Side-chain recognition between a minibinder and an FCD domain-containing protein

The target is an FCD domain-containing protein from Acidobacteriota, and the binder is a helical miniprotein of 64 residues. All structures and binding effects described here are computed rather than measured, and they could be mistaken.

Target sequence: MADRVKREVVRRILSGELEPGERLVELQLAKELQTSQGPVREALRELEALELVLKIPYKGSYVRDISDEEIREAYDIRALLEEHAGKLAACRLARNVDALREKACAIRQAAHAGDIESYARHDIEFHRMIVDASGNRTLRRTWDSLTLAVRVRVWLLQGAVDMAATELDHWPILNALEAGDGALAGRLLRRHIRRIVEMQKSASRLRRVEAVAAPADEPVALT

Starting design: LDFESVKFFSPEEQKGVRDGVDAAEKMSDEALLAYIQELLDADLNDPEQVVLSAASGIRARRMQ

Predicted starting complex, target first:
Amino acid sequence: MADRVKREVVRRILSGELEPGERLVELQLAKELQTSQGPVREALRELEALELVLKIPYKGSYVRDISDEEIREAYDIRALLEEHAGKLAACRLARNVDALREKACAIRQAAHAGDIESYARHDIEFHRMIVDASGNRTLRRTWDSLTLAVRVRVWLLQGAVDMAATELDHWPILNALEAGDGALAGRLLRRHIRRIVEMQKSASRLRRVEAVAAPADEPVALT
Amino acid sequence: LDFESVKFFSPEEQKGVRDGVDAAEKMSDEALLAYIQELLDADLNDPEQVVLSAASGIRARRMQ
């Protein structure tokens, strides 16, 4: 029940039916989704934990404002942090990449199944394991402050990231860490993150071109 | 190295992947690292991404 409500609210947020900063009224959502307020409240709590919803005490729940520009800014910093994390982590991971390999396999399986949630979960864990293995606790705290769990999901749910193409990037990273080559691992992590940003930029330009073509001299919705 | 996407490549692209992997297998350790670094600095298509993944795997196995 709450899973269905959560998926529908996420779909509405990412389509723009629920705008950033819009108030989420539990009773209205329950009516629209033909359910009680209990499942809606639970779904909104889960979305708050994922940082898609902001709960303001005594005011209610709101769609969190996460623009593409904000995500790109976070990814710019992500690239710097993960490049350095890879350099530091390589000596710790050189003979023990089995857990990372399991995540790379799970990411691949999710990509080919079209399973966005599984992809996001395993992708975040893959990168988190590298950041943890860096041994730099300040780097880890700074990385955590980027709240990448929500940002990764936003771009995947937009359809802006080609999961089949991006899963390929994890294997050279894994291999460089296994070889104990921190400089190479760091460069590959930065390259991977930059490729995701470029995919999103390309997808965004394409959506604008299709939208302009649709309203010209024709009825709505050219495909 | 077996990537699902290779089966959807054209015959020419599949040959390019096989040739790239075969070449990487024959390289010295120094040449292999230089090749990997050259690939990561380039704007790669999907077949070339598979070659990068394969070359990095060959190197990792040699380093064990």

The starting design lays its third and fourth helices against a largely helical face of the target. From helix 3, binder residues I36, Q37 and L40 rest on target L184, R187 and L188 respectively. From helix 4, binder L52, S53 and S56 gather around target P172, with both serines hydrogen bonded to target N175. Polar links flank this patch: binder Q49 hydrogen bonds to target D169 and R191, and binder R59 forms a salt bridge with target D181. At the chain ends, binder F3 lies against target R108 and W171, and binder Q64 hydrogen bonds to target E178.

(1) I36Y replaces the helix 3 isoleucine that packs against target L184. With this mutation, interaction with the target is predicted to be disfavoured relative to the starting design. The variant has no reliable modelled placement, so its contacts are unknown. A long ring ending in a hydroxyl may fit poorly where a compact aliphatic group meets a leucine. The starting design is kept.

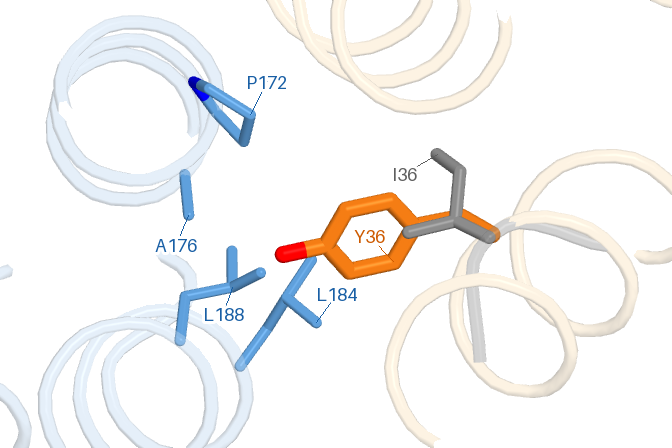
I36Y laid onto the earlier design's pose near target P172, A176, L184 and L188, with the old side chain gray, the new one orange and target residues blue. The close-ups each come from a single predicted structure, whose polar contacts are dashed; some don't hold up in repeat predictions, and the text doesn't count them.

(2) Q37W changes the next residue of helix 3, a glutamine lying against target R187. Placed in the starting design, it appears highly favourable to predicted binding. The tryptophan covers target A183 and L184 as well as R187, the binder shifts its pose, and binder L40 now reaches R187 too. The broad indole probably helps by burying nonpolar surface that glutamine leaves open, and such a ring is a good partner for an arginine side chain. This becomes the best design so far.

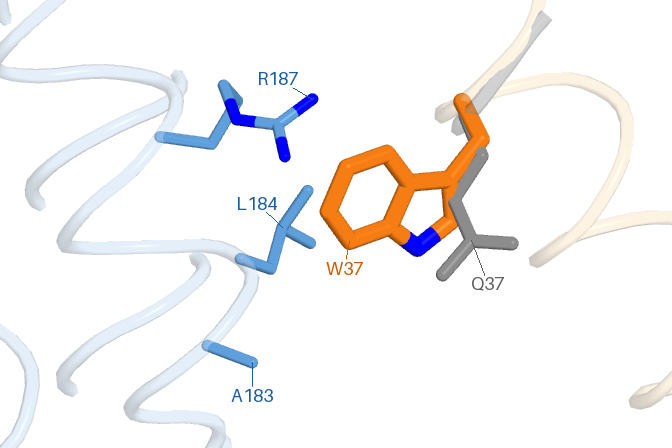
Q37W beside target A183, L184 and R187.

(3) L33F/S53A/R59Y alters both contact helices. Binder L33 grazes target D181 and L184, S53 packs on target P172 and makes a backbone hydrogen bond to N175, and R59 pairs with target D181. In silico, affinity declines sharply relative to the best design so far. F33 only brushes D181, while A53 keeps the serine's contacts. Y59 lies against target A179, D181 and L184 and hydrogen bonds to D181, but the salt bridge is gone, as is the contact of binder D46 with target L168. The lost charge pair is a plausible cause, although no mutation is tested alone. All three are discarded.

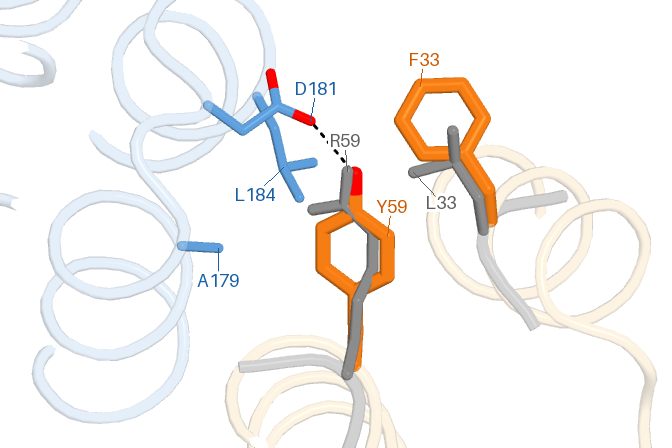
R59Y and L33F with target A179, D181 and L184.

(4) L52F puts an aromatic ring in place of the helix 4 leucine that rests on target P172. Predicted affinity after this mutation is greatly reduced, and the model finds no dependable binding arrangement. Both residues are hydrophobic, so shape is the likelier problem: a rigid ring may not settle into the space that the branched leucine fills. L52 stays.

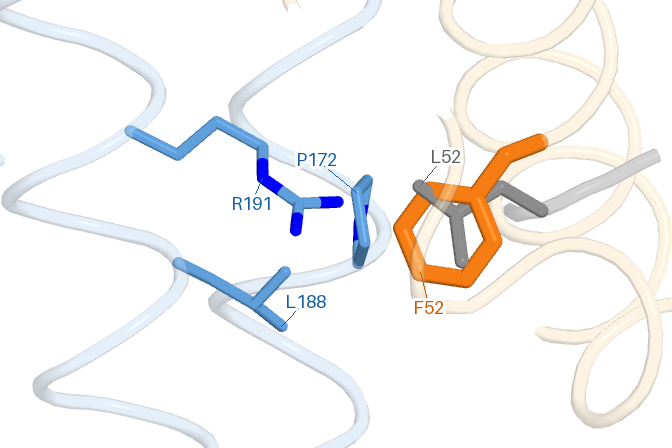
L52F near target P172, L188 and R191.

(5) G57A adds a methyl group to a helix 4 position that only skims target N175. Bearing this mutation, the binder is expected to bind about as strongly as the best design so far. The alanine remains marginal to N175. Elsewhere, binder D2 gains contact with target R108, binder D46 and Q49 no longer pack on target L168, and S53 loses its backbone hydrogen bond to N175. Alanine generally suits a helix better than glycine, but no net benefit shows here, and G57 is retained.

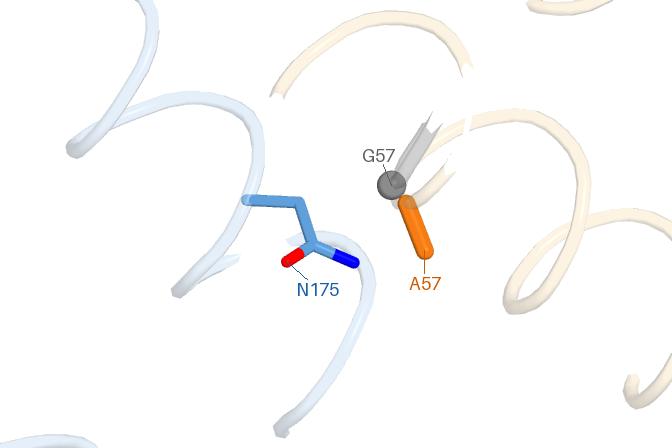
G57A beside target N175.

(6) A60V enlarges a helix 4 alanine that sits against target N175 and E178. Under this variant, the modelled interaction is less favoured than in the best design so far. Valine touches the same residues, so the contacts do not explain the decline. Extra nonpolar bulk may be unwelcome beside these polar groups, and valine is also a poorer helix former. The alanine is kept.

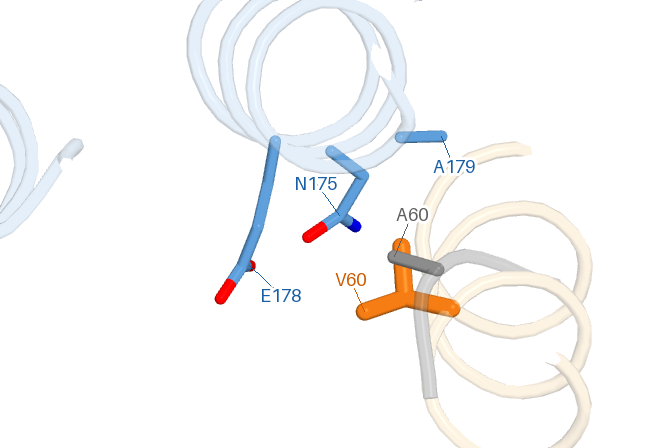
A60V with target N175, E178 and A179.

(7) L40D introduces a negative charge in helix 3, where the leucine packs on target R187 and L188 and makes a backbone hydrogen bond to R191. In the best design so far, it seems strongly unfavourable to predicted binding. No trustworthy pose emerges. Although the nearby arginines might seem to invite an acid, the position also faces L188, and stripping water from a carboxylate there is probably costly. The mutation is dropped.

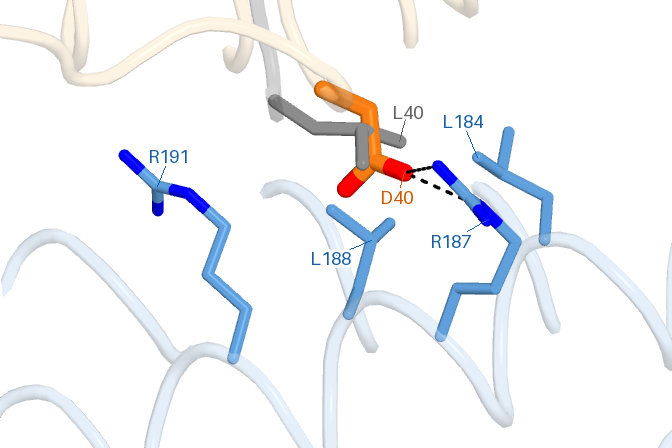
L40D among target L184, R187, L188 and R191.

(8) L40T gives the same leucine, with its contacts to target R187, L188 and R191, a smaller and uncharged replacement. Computed affinity improves over the best design so far. Threonine preserves both the packing and the backbone hydrogen bond, so no new contact accounts for the gain. Taken with L40D, the result suggests that the site accepts a short, partly polar residue provided it is neutral and offers some nonpolar surface. Q37W/L40T is now the best design so far.

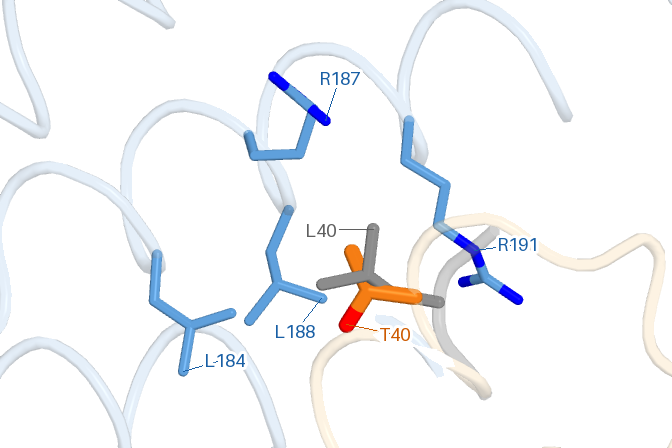
L40T among target L184, R187, L188 and R191.

(9) L44K changes a binder loop residue that lightly touches target R191 and R195. Affinity after this mutation is predicted to be reduced. The lysine stays at the fringe of both arginines, while binder D43 gains a salt bridge to R191. Adding positive charge near an already positive patch may cost more than that new pair returns. L44 remains.

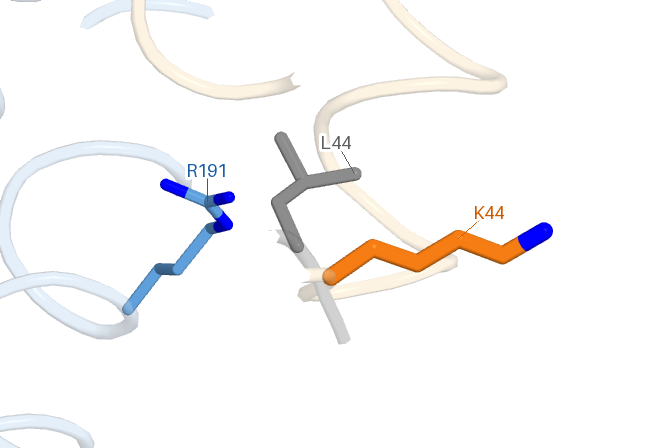
L44K near target R191.

(10) S56K lengthens a helix 4 serine that packs on target P172 and N175 and hydrogen bonds to the latter. With lysine here, the binder is predicted to bind far less strongly than the best design so far. Its position on the target becomes uncertain. The serine lies in the middle of the interface, which probably has neither room for a long side chain nor a partner for its charge. The mutation is not carried forward.

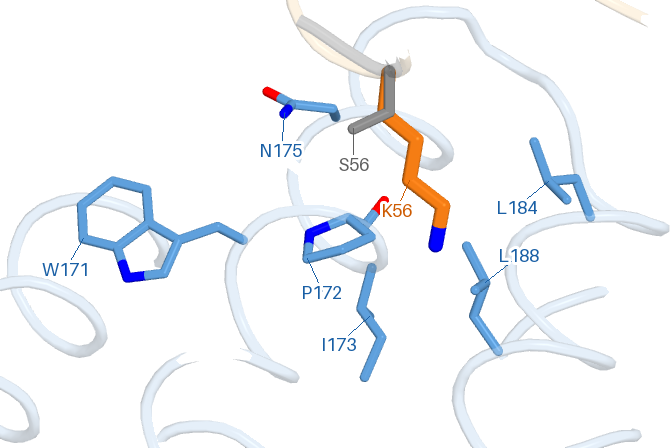
S56K laid onto the earlier design's pose, near target W171, P172, I173, N175, L184 and L188.

(11) A42L/Q49M/S56T combines a loop mutation with two in helix 4. Binder A42 grazes target R191, Q49 packs on target L168 and hydrogen bonds to D169 and R191, and S56 contacts target P172 and hydrogen bonds to N175. Under this variant, the predicted interaction is favoured over that of the best design so far. L42 makes a backbone hydrogen bond to R191, M49 gives up the glutamine's hydrogen bonds and packs on L168 and D169, and T56 retains the serine's contacts. Binder L44 now rests on R191 and D46 on target A165, while binder A60 leaves N175. Closer nonpolar packing may explain the gain, but no single mutation can be credited. All three are carried forward.

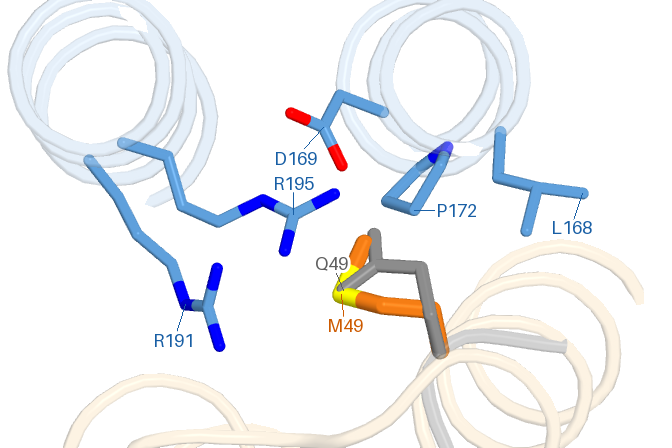
Q49M with target L168, D169, P172, R191 and R195.

(12) I36M/R59E/A60L replaces the binder isoleucine on target L184, the arginine paired with target D181, and the alanine against target E178. Together, placed in the best design so far, they appear very unfavourable to computed binding. M36 still meets L184, and L60 reaches target A179 as well as E178, but E59 brings a negative charge close to D181. Binder T40 gains a hydrogen bond to target R187, and L52 loses its contact with target P172. Turning a salt bridge into a repulsion is the likeliest cause, in keeping with design 3, though the other mutations may contribute. None is kept.

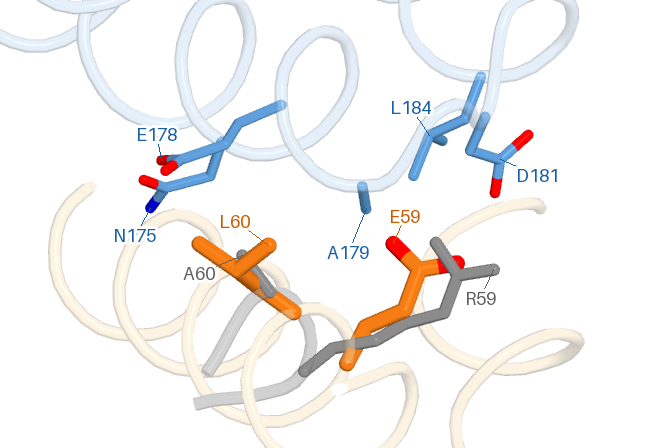
R59E and A60L with target N175, E178, A179, D181 and L184.

(13) L1D makes the binder's first residue acidic, replacing a leucine that lies on target W171. In silico, affinity is on a par with the best design so far. The aspartate has no persistent contact with the target, which suggests that packing by this probably mobile chain end contributes little. L1 is left in place.

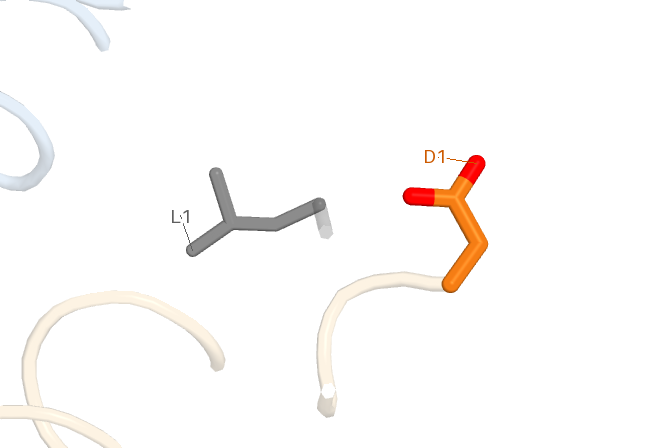
L1D with the old binder laid onto the new pose, and no target residue close enough to be drawn.

(14) L42M exchanges the binder loop leucine whose link to the target is a backbone hydrogen bond with R191. Predicted affinity after the exchange is essentially unchanged. Methionine keeps that bond, and neither side chain packs on the target, which probably explains why they are interchangeable. L42 is retained.

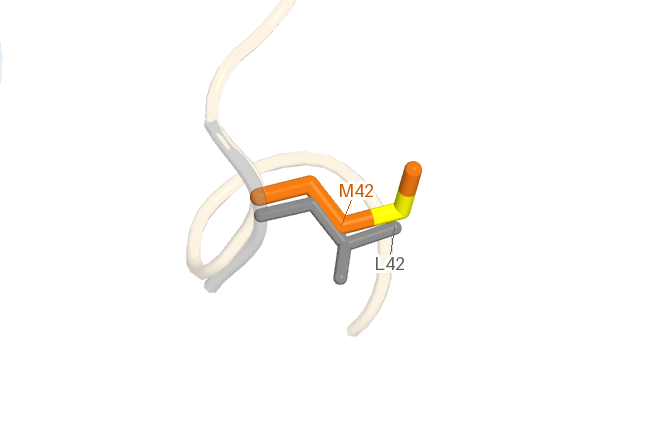
L42M, with no target residue close enough to be drawn.

(15) Q64K changes the binder's C-terminal glutamine, which now only brushes target R95 and E178. Bearing this mutation, the binder is expected to bind with about the same strength. The lysine packs on E178 and forms a salt bridge with it, but an exposed ion pair at a chain end may gain little over contact with water. The mutation is not adopted.

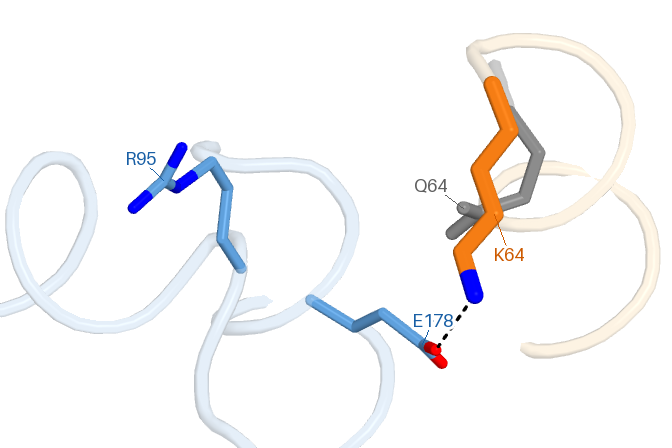
Q64K near target R95 and E178.

The best design overall is design 11, which carries Q37W/L40T/A42L/Q49M/S56T. It has a confidently modelled interface and is predicted to bind far better than the starting design.

Final design: LDFESVKFFSPEEQKGVRDGVDAAEKMSDEALLAYIWELTDLDLNDPEMVVLSAATGIRARRMQ

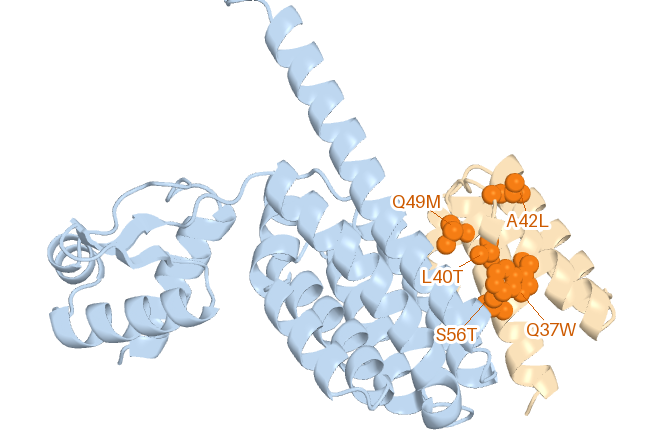
The whole final complex, with the target pale blue, the binder pale orange and the side chains that differ from the start shown as orange spheres.

On this target, the predictions favour a closely fitted, uncharged centre on binder helices 3 and 4. Tryptophan at position 37, spread over target A183, L184 and R187, gives the largest computed gain from a single mutation. Aliphatic residues suit position 36 against target L184 and position 52 against P172, whereas tyrosine at 36 and phenylalanine at 52 fare poorly. Position 40, on target L188, prefers threonine to leucine, and position 56 accommodates serine or threonine hydrogen bonded to target N175. Methionine at 49, on target L168, is supported only as part of a combination.

Around that centre, the predictions favour keeping alanine at 60 and arginine at 59 opposite target D181, though the evidence for the arginine comes from combined mutations. They argue against aspartate at 40, lysine at 56, and lysine at 44 near the target's arginines. The mutations tried at both chain ends, along with G57A and L42M, make little predicted difference.